Designing a minibinder against a putative immunity protein

The target is a putative immunity protein from Micrococcales, or possibly one domain of it. Its site is largely helical, mixing aliphatic and aromatic side chains with polar and charged ones.

Target sequence: MPILPRERDPRLITIRRGGTLTDEHHVLLARWALTCAEHVLPLFARESDDDRPAEALRVGHAWTRSEATMRDAHNAAFQANAAGRGLSDPARFAALSAGQAVAVA

Starting binder, 76 residues with three helices: MPPPASPEAQALFDRLFRSRRELIAAIDADGSPGIARRLARVLKYHRRIWRRVPEALDLDELEREFDEAFRRFLES

The predicted pose of the binder on its target:
Amino acid sequence: MPILPRERDPRLITIRRGGTLTDEHHVLLARWALTCAEHVLPLFARESDDDRPAEALRVGHAWTRSEATMRDAHNAAFQANAAGRGLSDPARFAALSAGQAVAVA
Amino acid sequence: MPPPASPEAQALFDRLFRSRRELIAAIDADGSPGIARRLARVLKYHRRIWRRVPEALDLDELEREFDEAFRRFLES
């Protein structure tokens, strides 16, 4: 690590080193990203009845359980990214967050 | 939107944002730049939302969720 740990971040860890992410780590990161996007989704829902961002999050979770394919997740990401067009910036960012999170798959 | 977050809340957001970015940088260095880029974009949108609507982010919940993800990553 090129940067020394800071006093205020006791959670700094040594990342497993070995090249590409394991399938388990990939799923963990996708789930975390989906949780981040879920956190802000209400900002979108206040302005739009479009289900695409919520659907993308549902598809992303299904992918983490092997109940949807990578192609399903990336198609849903494309749709979620489009859903925020014409909305206020917070709602648009929420839709874009859903699209990026599901695209982690 | 006009009222700024408290100094305490801003400090917590800044610490959490930095910690999440450090994890993402490690993922990028470990050879997964596509995943790192998408995670970075999600965090970028969180920062943009924080600037506009800070009350939309429950920083304590976000910290708990990050701590759990970090812990799971360590175990694997």

All structures and outcomes here are a model's predictions, plausible but untested by experiment. Each variant mutates the template, the best binder so far. Residues belong to the binder unless marked as the target's.

1. Problem: What does methionine in place of Arg15 do? Solution: The variant scores far below the template. Arg15, in helix 1, has no steady target contact, yet the mutant cannot be placed reliably on the target. The contacts do not explain this.

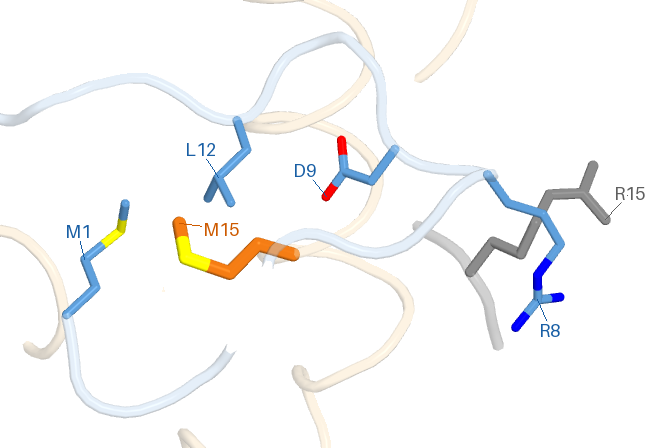
Methionine (new, orange) in place of Arg15 (old, gray), overlaid on the template's pose, with target Arg8, Asp9 and Leu12 in blue. The close-ups each come from a single predicted structure, whose polar contacts are dashed; the discussion ignores those that don't recur across predictions.

2. Problem: How does helix 3 fare with proline in place of Glu61, phenylalanine in place of Glu63 and valine in place of Glu65? Solution: Predicted binding weakens greatly. Val65 adds target Trp32 to its contacts, but position 61 loses target His39 and the binder shifts. Proline may distort the helix, though no mutation is isolated here.

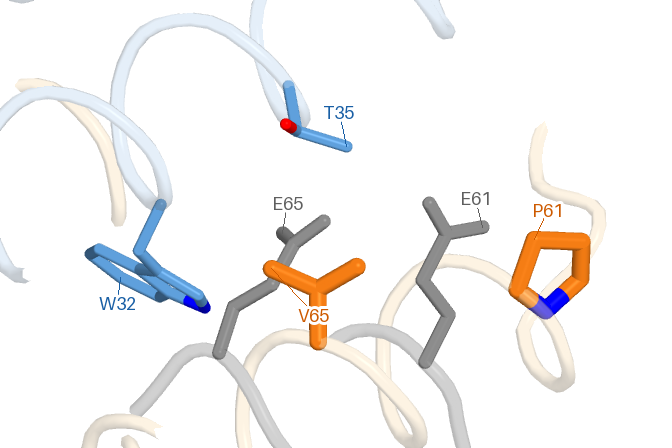
Valine in place of Glu65 and proline in place of Glu61, with target Trp32 and Thr35.

3. Problem: What follows from glycine in place of Ser32? Solution: This scores above the template and replaces it. The loop residue nearly lets go of target Leu21, while Asp30 and Phe73 gain that contact and Ile35 reaches target Leu29. Glycine's flexibility may let its neighbours settle against these leucines.

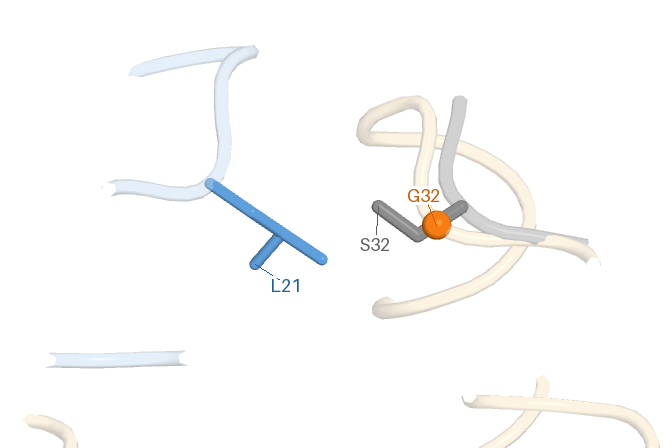
Glycine in place of Ser32, with target Leu21.

4. Problem: What about isoleucine in place of Leu16, arginine in place of Glu22, leucine in place of Ile27 and glycine in place of Leu62? Solution: The combination scores far below the template. The binder shifts, and positions 22, 27 and 62 lose target Leu12, Leu29 and His39, respectively. Lost packing along two helices is a plausible cause.

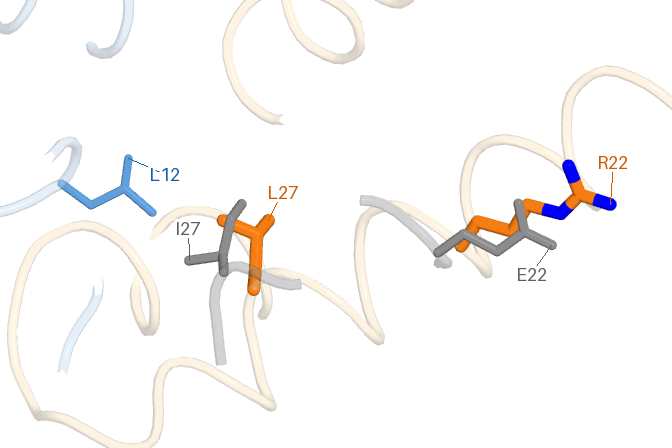
Leucine in place of Ile27 and arginine in place of Glu22, with target Leu12.

5. Problem: What comes of aspartate in place of Glu22, valine in place of Ile27, glutamine in place of His46 and tyrosine in place of Phe73? Solution: They are predicted to weaken binding sharply. Val27 and Gln46 preserve the old contacts, but position 22 trades target Leu12 for Arg8 and Asp9, and position 73 loses target Leu21 and Leu29. Reduced hydrophobic packing may contribute.

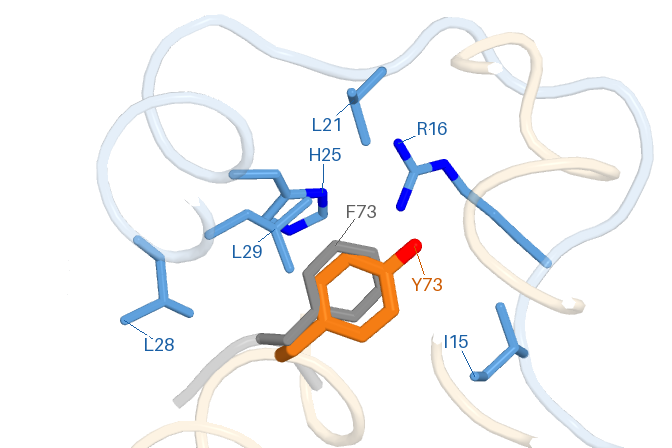
Tyrosine in place of Phe73, with target Ile15, Leu21, His25 and Leu29.

6. Problem: How do valine in place of Ile35, isoleucine in place of Leu57 and phenylalanine in place of Glu61 fare? Solution: Together they score far below the template. The mutated positions keep their contacts, with Val35 adding target Leu21 and Phe61 target Thr35. Asp30 and Phe73 lose target Leu21, but the contacts give no clear reason for so large a drop.

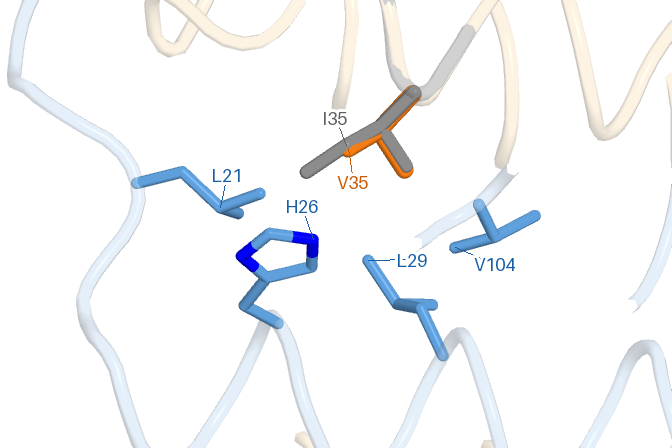
Valine in place of Ile35, with target Leu21, His26, Leu29 and Val104.

7. Problem: What happens with tyrosine in place of Arg15, tryptophan in place of Leu16, tyrosine in place of Ala29 and threonine in place of Glu61? Solution: Modelled binding is much weaker. Tyr29 newly meets target Thr20 and Leu21 and hydrogen-bonds to target His25, while Ala26 loses target Ile15 and Asp30 loses target Leu21. The added bulk on helix 1 may displace existing packing.

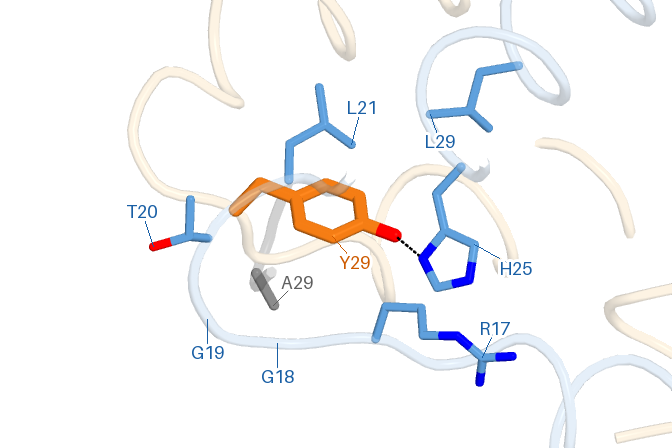
Tyrosine in place of Ala29, with target Thr20, Leu21 and His25.

8. Problem: What is the effect of isoleucine in place of Glu63? Solution: It scores far below the template. Neither side chain holds a steady target contact, although Ala26 and Asp30 lose packing elsewhere. The effect may be indirect, since branched isoleucine could suit helix 3 less well.

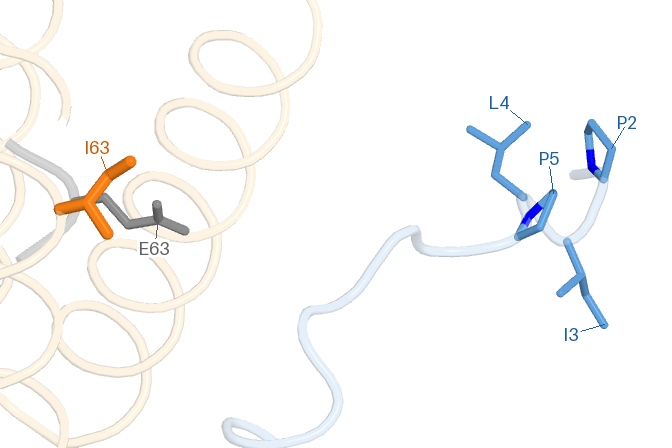
Isoleucine in place of Glu63, with target Pro2, Ile3, Leu4 and Pro5.

9. Problem: What about leucine in place of Arg38, tryptophan in place of His46, arginine in place of Leu62 and valine in place of Phe73? Solution: A large loss of binding is predicted. Positions 38 and 46 give up hydrogen bonds to target Gln100 and the target Cys36 backbone, and position 62 leaves target His39. Val73 reaches only target Leu28, and the binder moves. Any of these losses could matter.

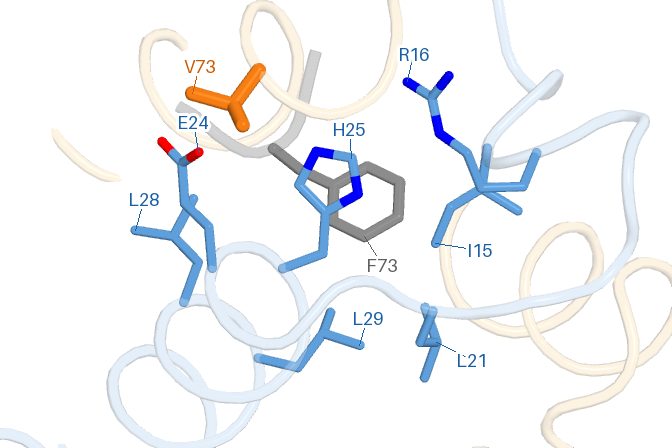
Valine in place of Phe73, with target Leu21, His25, Leu28 and Leu29.

10. Problem: What follows from glutamate in place of Arg15, aspartate in place of Glu22, phenylalanine in place of Leu62 and alanine in place of Phe70? Solution: The result scores far below the template. Phe70's ring lies against target Arg11, Leu12 and Ile15, whereas alanine holds none of them. Positions 22 and 62 also loosen their contacts, so the cost may be shared.

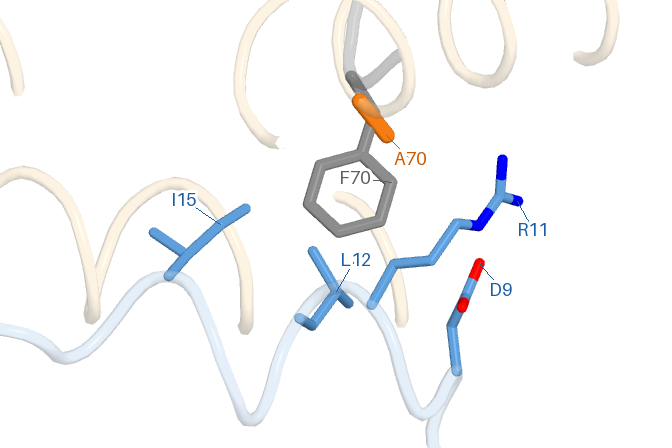
Alanine in place of Phe70, with target Arg11, Leu12 and Ile15.

11. Problem: How do alanine in place of Arg18, histidine in place of Arg38, leucine in place of Tyr45 and tyrosine in place of Phe73 fare? Solution: They are predicted to strengthen binding, and all four enter the template. In helix 2, His38 keeps the hydrogen bond to target Gln100, and Leu45 still covers target Phe93, Leu96 and Ser97, so smaller side chains appear sufficient. Ala18 has no steady contact. Tyr73 retains target Leu21 and Leu29, unlike in variant 5, suggesting that its fit depends on context.

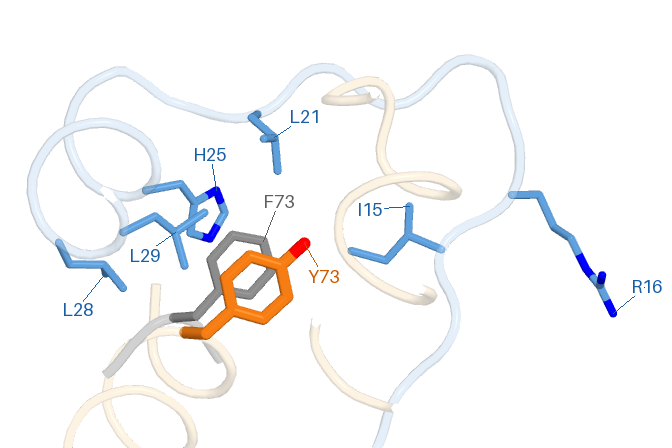
Tyrosine in place of Phe73, with target Leu21, His25 and Leu29.

12. Problem: What comes of glutamine in place of Arg20, alanine in place of Glu65 and valine in place of Ala69? Solution: The variant scores above the template and succeeds it. Gln20 stays against target Trp32, and position 65 remains marginal. Val69 touches target Leu28 as well as Trp32, and binder Leu43 also gains that tryptophan. Fuller hydrophobic packing around the ring may explain the joint gain.

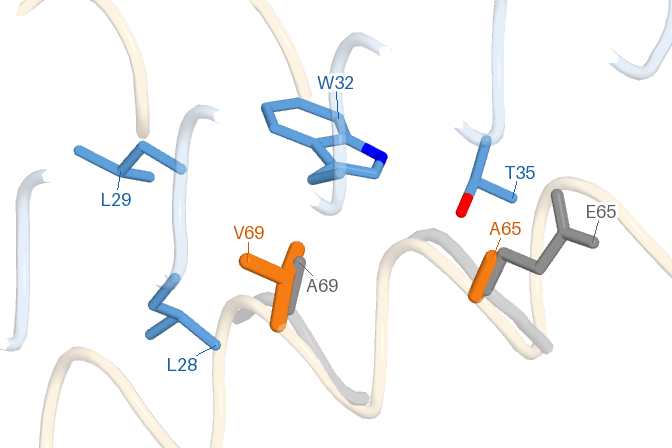
Valine in place of Ala69 and alanine in place of Glu65, with target Leu28, Trp32 and Thr35.

13. Problem: What does serine in place of Ala65 do? Solution: It scores about level with the template, which keeps alanine. Both small side chains only graze target Trp32 and Thr35, and the hydroxyl finds no partner on the target.

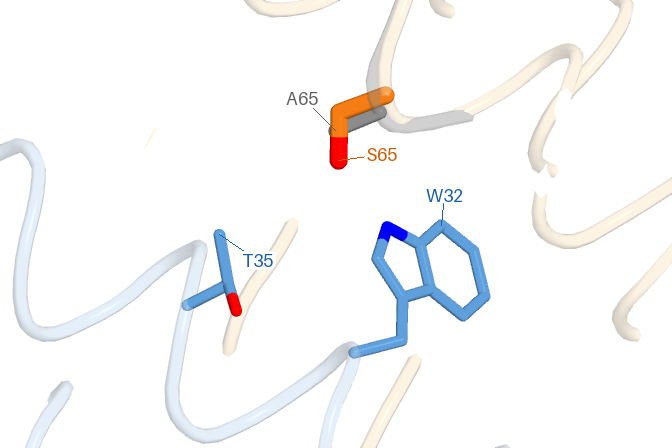
Serine in place of Ala65, with target Trp32 and Thr35.

14. Problem: What is the effect of isoleucine in place of Ala26? Solution: Predicted binding is essentially unchanged, and the template stays. This helix 1 position leaves target Ile15 and just brushes target Arg16. A new backbone hydrogen bond from Tyr73 to target His25 may compensate.

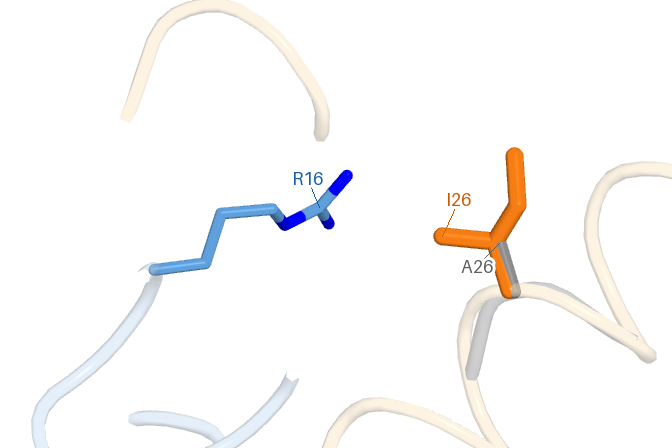
Isoleucine in place of Ala26, with target Arg16.

15. Problem: What happens with glutamine in place of Asp30, glutamate in place of Ala56 and histidine in place of Leu62? Solution: The variant scores below the template. Gln30 adds hydrogen bonds to the target backbone at Ile15 and Gly18, and Glu56 forms a salt bridge with target Arg46. However, binder His46 and Asp58 lose their hydrogen bonds to target Cys36 and His39, which may outweigh the gains.

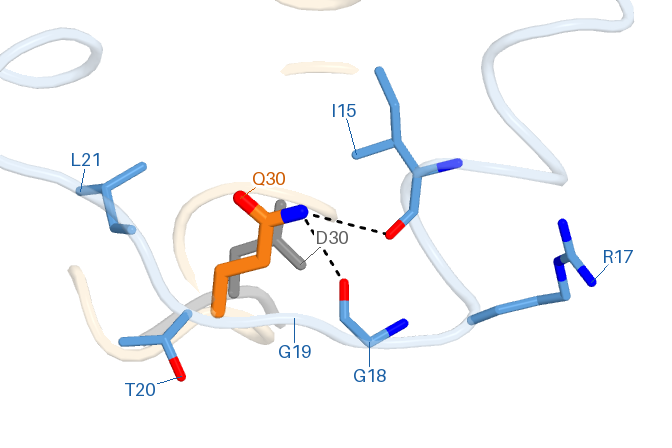
Glutamine in place of Asp30, with target Ile15, Gly18, Thr20 and Leu21.

16. Problem: What about tyrosine in place of Ile49, threonine in place of Leu62 and glutamate in place of Leu74? Solution: They score far below the template, with no dependable binding arrangement. In the template, Ile49 sits against target Val40, Leu43 and Phe93, Leu62 against target His39, and Leu74 against target Arg11 and Ile15. More polar replacements probably suit this packing poorly.

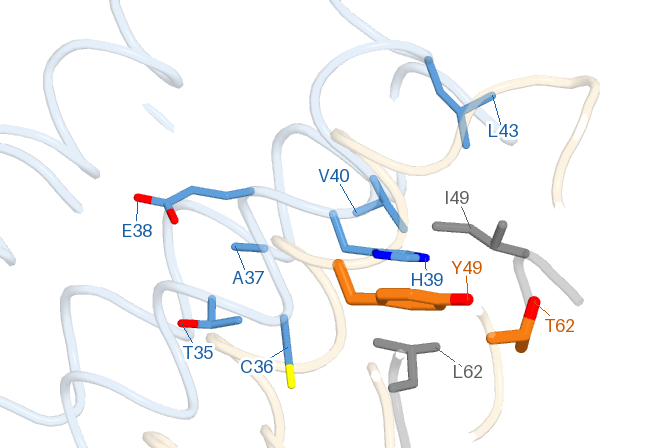
Tyrosine in place of Ile49 and threonine in place of Leu62, overlaid on the template's pose, with target His39, Val40 and Leu43.

The best design is variant 12, which also carries the mutations of variants 3 and 11. It scores far above the starting binder, and its interface is confidently predicted.

Final sequence: MPPPASPEAQALFDRLFASQRELIAAIDADGGPGIARHLARVLKLHRRIWRRVPEALDLDELERAFDEVFRRYLES

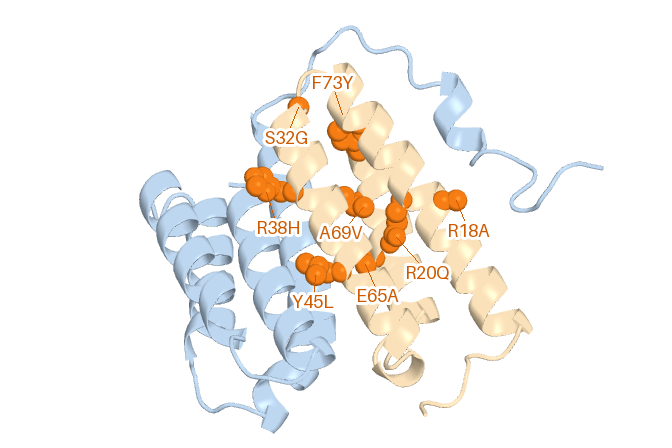
The final complex, with the target pale blue, the binder pale orange and side chains changed from the start as orange spheres.

The predictions favor hydrophobic cover for three target patches. Leu23, Leu39, Leu43, Phe66 and Val69 surround target Trp32, aliphatic Leu45 and Ile49 meet target Phe93, and bulky Phe70 and Leu74 lie on target Arg11 and Ile15. They also favor hydrogen-bonding side chains at 38 and 46 for target Gln100 and Cys36, an aromatic ring at 73 beside target His25 and Leu29, and glycine at 32, the only improvement isolated by a single mutation.

The predictions argue against methionine at 15 and isoleucine at 63, although neither position has a steady target contact. Replacing Glu22, Glu61 or Leu62 also looks risky, though each changes only alongside other mutations. Avoid buying new contacts at the expense of established packing and hydrogen bonds.